# Designing a minibinder for the cold shock-like protein CspD

The starting design is an 82-residue minibinder with two helices, which lie across the strands and neighbouring loops of its target, the bacterial cold shock-like protein CspD. All structures and binding outcomes here are computed, not measured.

Target sequence: METGTVKWFNNAKGFGFICPAGGGEDIFAHYSTIQMDGYRTLKAGQKVNFSVHQGPKGNHASLIVPLEEGAKSKKSDPISS

Starting binder sequence: SKEEREKIARAMIKILIEIGAPINQRMQKKDDMIDEIYERAKKKGKLSKKDRKRRRILKRKIAKLEKKMNVVEDMILFLMNN

Modelled complex:
């Protein structure tokens, strides 16, 4: 497995990209490959371990394991009614 | 050829990722500022008129950035799926 940092991740669309620590091309991350309990999401700056699968249009993460707390719940406006 | 089209798609996706990264960073920074406004409102028990105005401006800016980011993300998905 490799280590990297989430470059950005769109929770609504369920995808983003990981910047590998060892360098090279950014890695496509799909929510379905995230190994965590509950809602599967990542955020920019989050550290992860992942396996790489080579695809025809770029590298894809196969298994994404958060290295620190990374689950992000949808924010609500605490003052709006 | 198929190989050439896939190579072009790979290159285009790489460029789109680099375009999207600063847009996402600016959006996230503005979301953080809105979080600060909410924390102040919780501490005071109300949302001040100044902070309501600032939140409105920040949300408007985020909406513009989301529009740009949405285009980038849709182009990436199109290239990956076609």
């Amino acid at each position: 497995m490799e280590t990297g940092t989430v470059k950005w991740f769109n929770n609504a669309k369920g995808f983003g990209f990981i910047c590998p620590a060892g360098g090279g091309e950014d890695i496509f991350a799909h929510y379905s490959t995230i190994q965590m309990d509950g809602y599967r999401t990542l955020k920019a700056g989050q550290k992860v371990n992942f396996s790489v699968h080579q695809g025809p249009k770029g590298n894809h993460a196969s298994l994404i394991v958060p290295l620190e707390e990374g689950a992000k719940s949808k924010k609500s406006d605490p003052i709006s009614s | 050829s198929k190989e050439e089209r896939e190579k072009i798609a790979r290159a285009m996706i790489k460029i789109l990722i680099e375009i999207g990264a600063p847009i996402n960073q600016r959006m996230q920074k503005k979301d953080d500022m809105i979080d600060e406004i909410y924390e102040r409102a919780k501490k005071k028990g109300k949302l001040s008129k100044k902070d309501r105005k600032r939140r409105r401006i920040l949300k408007r800016k985020i909406a513009k950035l989301e529009k740009k980011m949405n285009v980038v993300e849709d182009m990436i998905l199109f290239l990956m799926n076609n």

The binder's I17, N24, M69, E73, I76, L77 and M80 cover an aromatic patch made of target W8, F15, F17 and F28. Near one end, binder E6, A9 and R10 meet the target's turn around P56 and K57. Each round makes one mutation in the best design so far, and a mutation is carried forward only if it improves predicted binding.

1. True or false: compared with the starting design, I76→E changes binding very little. False; predicted binding deteriorates sharply. The isoleucine rests against target W8 and F17, and with glutamate the binder cannot be placed reliably on the target. A likely reason is that a carboxylate pressed against aromatic rings gives up water without finding a charged partner. The binder keeps I76.

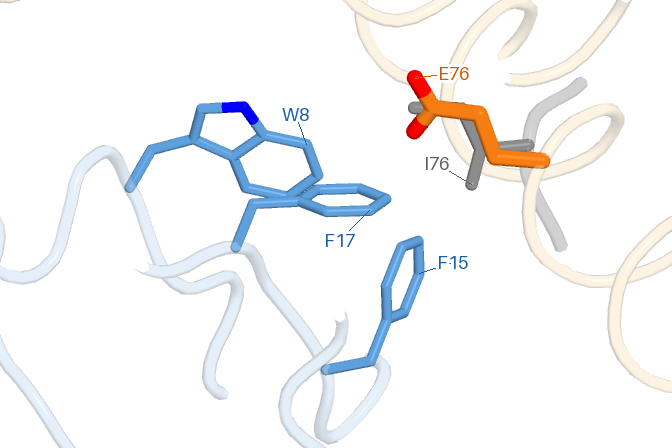
I76→E beside target W8, F15 and F17, with the old side chain in gray, the new one in orange and target residues in blue. Dashes in these pictures mark polar contacts in a single prediction; some don't hold up in repeat predictions, and the text doesn't count them.

2. What happens to binding when the binder carries R55→K? It is predicted to stay level. The arginine, on the second helix, forms a salt bridge with target D77, while lysine keeps the charge but finds no lasting partner. That bridge seems to contribute little, and the mutation is not kept.

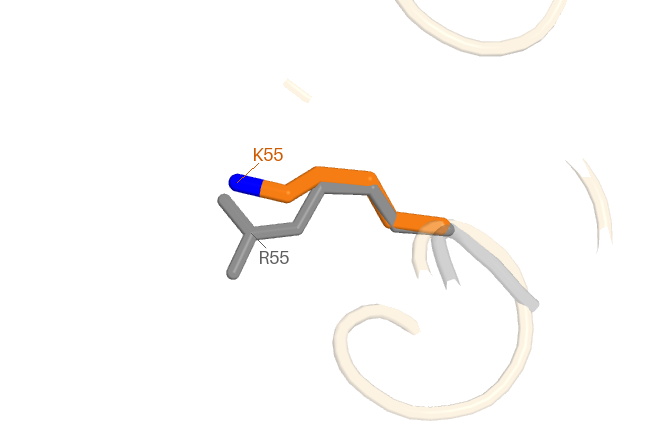
R55→K, with the old binder laid onto the new pose and no target residue near enough to draw.

3. What would you expect from E6→K? Expect weaker binding. Both side chains lie against target P56, so the contacts alone do not explain the loss. One possibility is that a positive charge is unwelcome so near the target's K57. E6 stays.

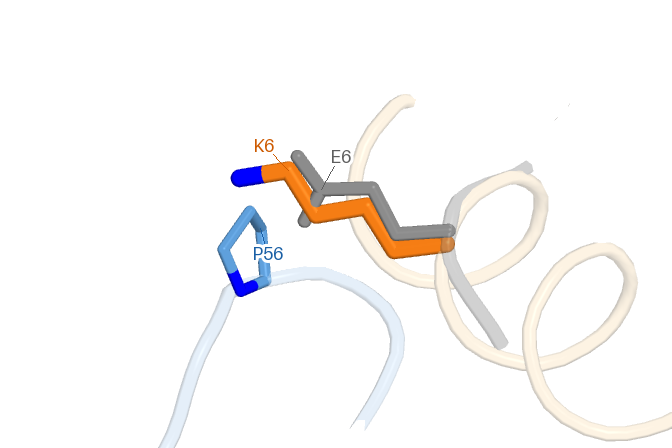
E6→K beside target P56, with the old binder superimposed on the new pose.

4. Evaluate K59→S: better binder, worse binder, or equivalent? Equivalent, by prediction. Neither the long lysine nor the small serine holds a contact with the target from this spot on the second helix, which probably explains the indifference. The design keeps its lysine.

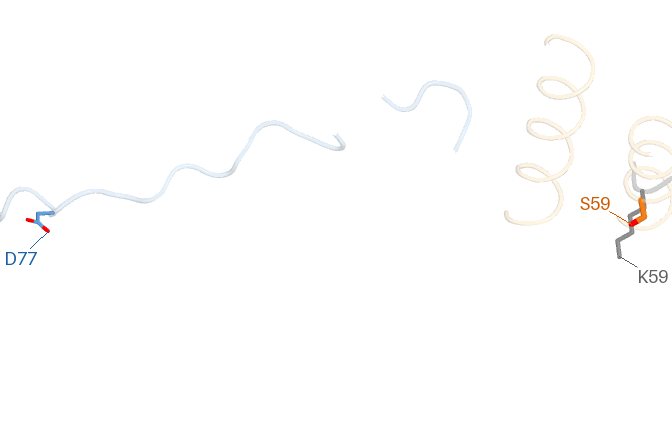
K59→S with target D77.

5. True or false: A9→Y makes little difference to binding. True, as modelled. Alanine sits against target K57, whereas the much larger tyrosine only grazes it. The ring apparently finds no useful surface to cover, and it is not adopted.

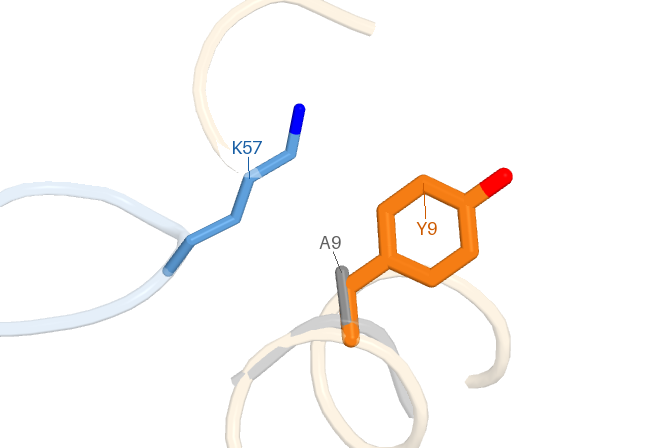
A9→Y beside target K57.

6. How does binding respond to L47→I? It is expected to hold level. This position lies in the loop between the binder's helices, and neither isomer engages the target consistently. Moving the side chain's branch point seems to matter little here, so leucine remains.

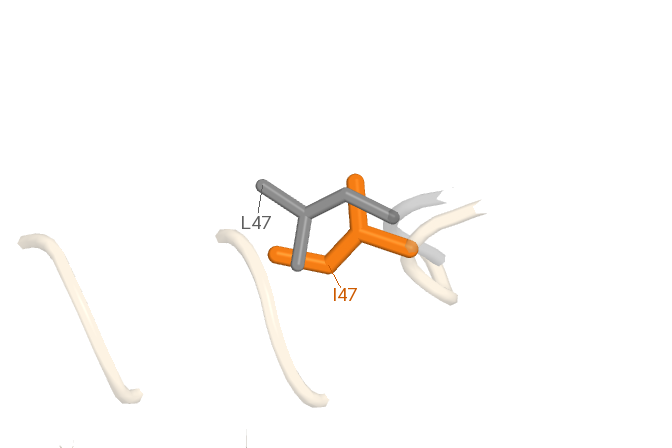
L47→I, with the old binder overlaid on the new pose and no target residue close enough to show.

7. What would you expect if M69→N were applied to the binder? Binding is expected to weaken. Methionine leans on target W8, and the shorter, polar asparagine loses that contact. A flexible, nonpolar side chain suits the broad tryptophan ring, so the lost packing is the likely cost. M69 is retained.

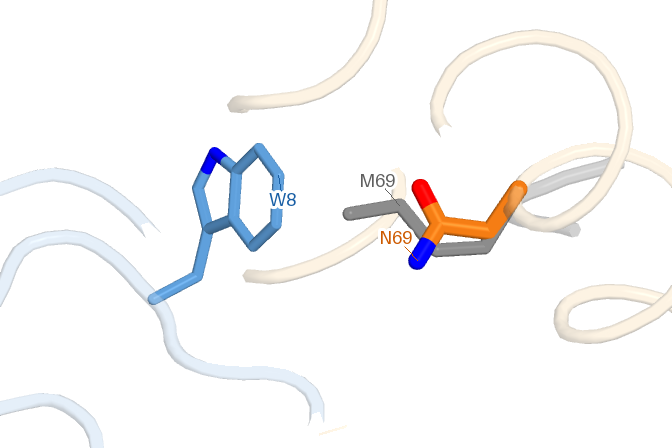
M69→N beside target W8.

8. Does E6→Q give a better binder, a worse one, or an equivalent? The prediction is an equivalent one. Glutamine touches target P56 just as glutamate does. Read with round 3, this suggests that the negative charge is dispensable and that lysine's penalty comes from adding a positive one. The starting design is still the best design so far.

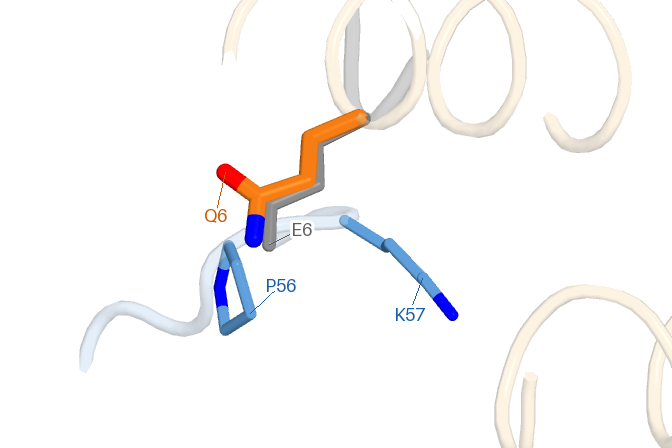
E6→Q with target P56 and K57.

9. True or false: R10→D leaves binding much as it is. False; computed binding deteriorates. Arginine makes a salt bridge with target E25 and lies along target K57 and G58. Aspartate keeps none of this, probably because it is too short and shares the charge of E25. Binder E6 and A9 also lose hold of the target's turn, and binder N70 loses its backbone hydrogen bond with target K13. A new backbone hydrogen bond between binder I17 and target W8 evidently does not compensate, and the mutation is dropped.

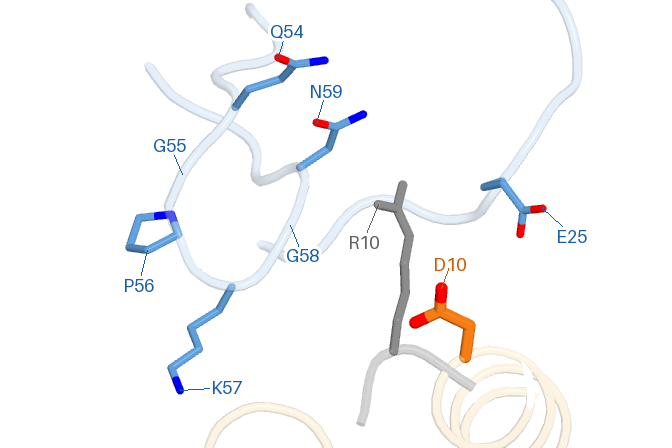
R10→D with target E25 and the stretch from Q54 to N59.

10. What happens to binding with D35→Q? Modelled binding stays about level. Aspartate touches target K75 and glutamine does not, while binder A21 gains a contact with target K7. Either these changes offset each other or neither matters much. D35 stays.

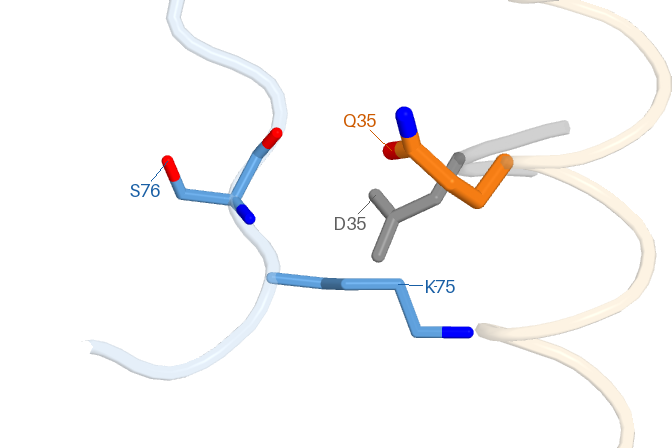
D35→Q with target K75 and S76.

11. What would you expect of L47→F? Expect roughly unchanged binding. Phenylalanine reaches target I79, where leucine has no regular partner. The pairing is chemically reasonable, but I79 lies in the target's tail, which may be too mobile to reward it. The mutation is set aside.

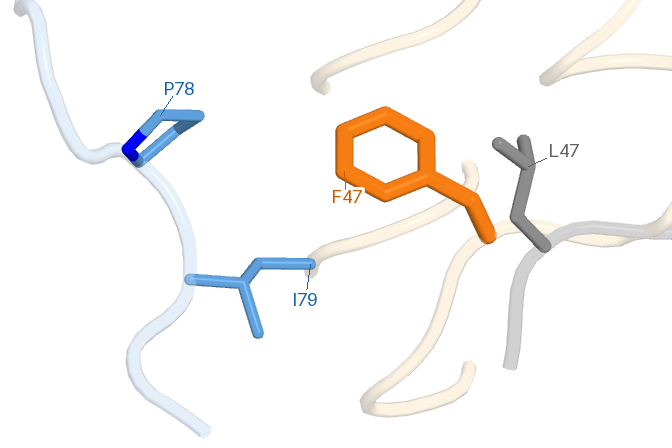
L47→F with target P78 and I79.

12. Evaluate I17→L: better, worse, or equivalent? Far worse, according to the prediction. Isoleucine fits among target K7, F17 and D26; leucine loses K7, and the binder shifts. Binder A21 now meets target W8 and binder N24 hydrogen-bonds to target N10. However, binder R10 loses its salt bridge with target E25, and binder N70 and E73 lose hydrogen bonds with target K13 and N10, respectively. The two side chains are similarly hydrophobic, so shape is the likely cause: leucine branches one carbon farther from the backbone. I17 is kept.

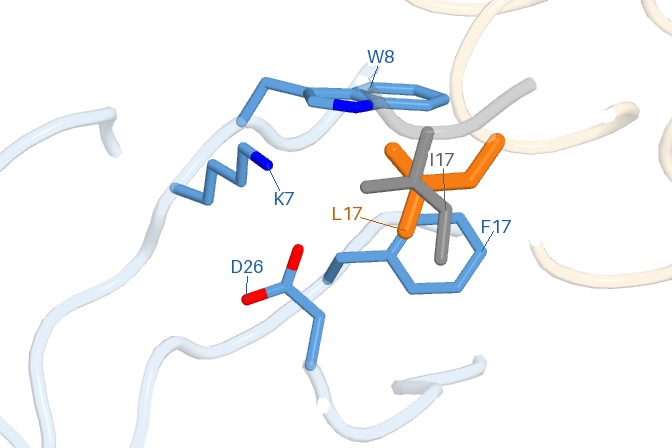
I17→L among target K7, W8, F17 and D26.

13. True or false: against the best design so far, Q28→R changes binding very little. False; predicted binding improves. Glutamine only brushes target A44, whereas arginine settles against it. The longer side chain plausibly closes a gap to this target loop, whose backbone also offers hydrogen-bond acceptors. Q28→R is carried forward.

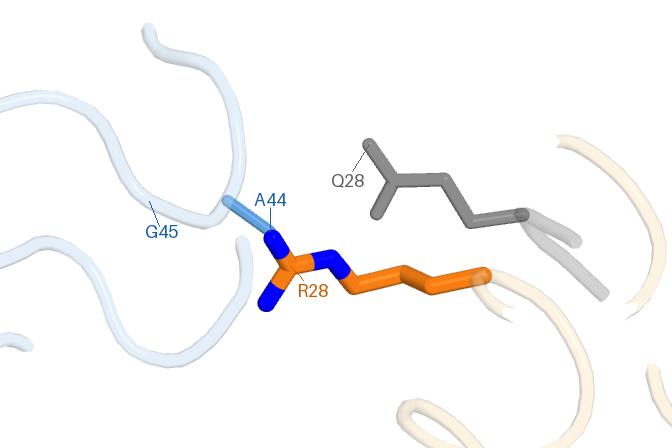
Q28→R beside target A44 and G45.

14. What happens when the binder also carries E73→S? Binding is predicted to improve. In the best design so far, glutamate hydrogen-bonds to target W8 and N10, touches F15 and forms a salt bridge with K13. Serine keeps the bond to N10 and still touches K13 and F15. Elsewhere, binder R10 gains a hydrogen bond to the backbone of target G55, binder I17 a backbone hydrogen bond with target W8, and binder E18 a salt bridge with target K7. In exchange, R10 leaves target G58, I17 loses its packing against W8, and binder N70 loses its backbone bond with target K13. A small, neutral side chain may be easier to bury beside the aromatic patch, letting the interface resettle. E73→S joins Q28→R in the best design so far.

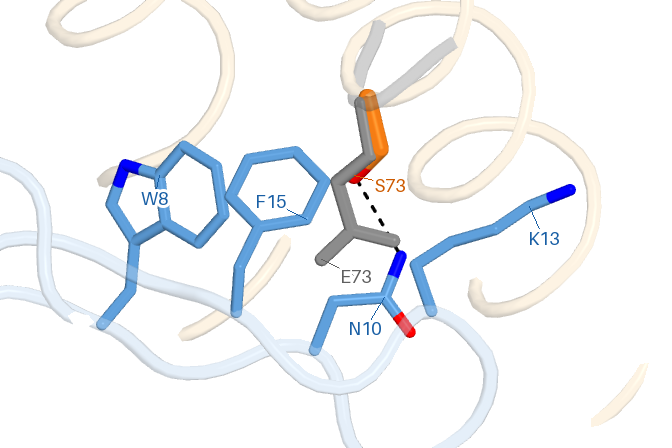
E73→S with target W8, N10, K13 and F15, the old binder laid onto the new pose.

15. What would you expect on adding L47→M? Expect about the same binding. Leucine now skims target I79, while methionine makes no dependable contact. The hydrogen bond from binder R10 to target G55 also disappears, at no clear cost. As in rounds 6 and 11, this loop position seems indifferent to which hydrophobic residue it holds, and leucine stays.

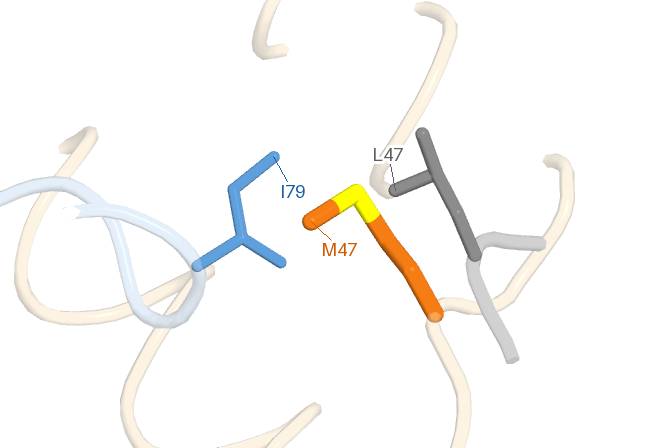
L47→M with target I79.

16. Is the binder better, worse, or equivalent with N24→D? Equivalent, as computed. Asparagine and aspartate have nearly the same shape, and both rest against target W8. The new charge is presumably tolerated because it can stay in contact with water. The mutation is not kept.

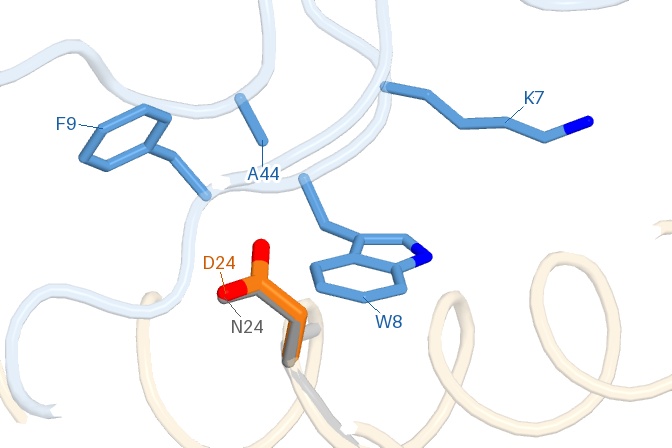
N24→D with target K7, W8, F9 and A44.

17. True or false: I17→V has little effect on binding. True; predicted binding holds. Valine preserves the contacts with target K7, F17 and D26 and the backbone hydrogen bond with W8, and also nestles against W8. Binder M80 gains a backbone hydrogen bond with target K57, while binder R10 loses its bond to target G55. Valine and isoleucine both branch at the beta carbon and leucine does not, which supports the shape argument of round 12. With no gain, I17 remains.

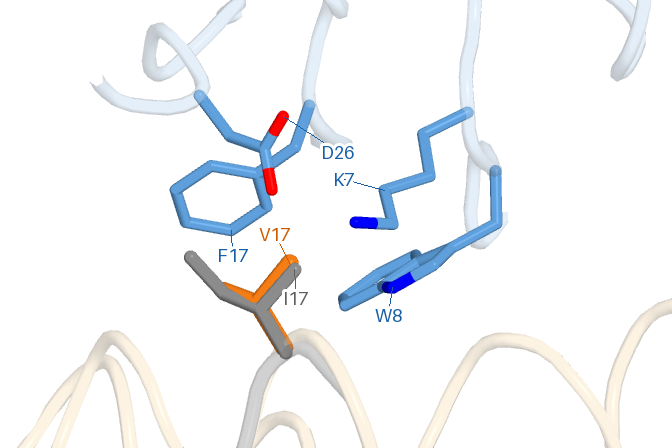
I17→V among target K7, W8, F17 and D26.

The best design overall carries Q28→R + E73→S. It is predicted to bind far better than the starting design, and its interface is modelled with confidence. In it, binder R28 hydrogen-bonds to the backbone of target A44, despite lying near the positive target K43.

Final binder sequence: SKEEREKIARAMIKILIEIGAPINQRMRKKDDMIDEIYERAKKKGKLSKKDRKRRRILKRKIAKLEKKMNVVSDMILFLMNN

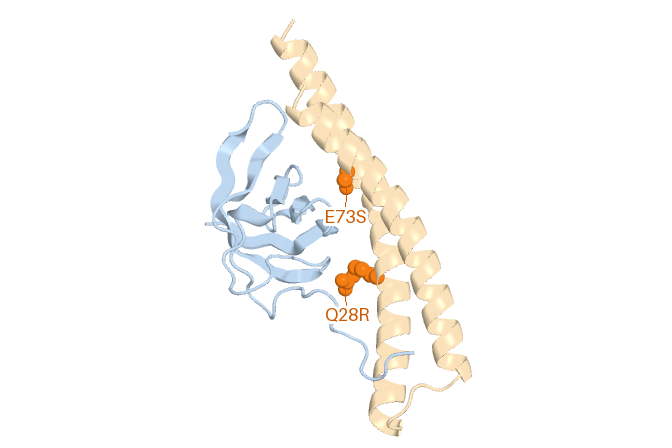
The whole final complex, with the target in pale blue, the binder in pale orange and the side chains of Q28→R + E73→S as orange spheres.

The predictions favor a binder that covers the target's W8, F15, F17 and F28 with nonpolar side chains. On the binder, that means a beta-branched isoleucine or valine at 17, methionine at 69 and isoleucine at 76; L77 and M80 complete the cover but are untested. Around this core, they favor arginine at binder 10 to reach the target's turn at K57, arginine at 28 to reach target A44, and a small, neutral serine at 73 to hydrogen-bond with target N10.

They disfavor glutamate at binder 76 and leucine at 17 most strongly, followed by asparagine at 69, aspartate at 10 and lysine at 6. The mutations tried at binder 9, 24, 35, 47, 55 and 59 make little predicted difference, even when they add or remove a contact with the target's tail. The modelled gains come from refining the fit around the aromatic patch and the loops beside it.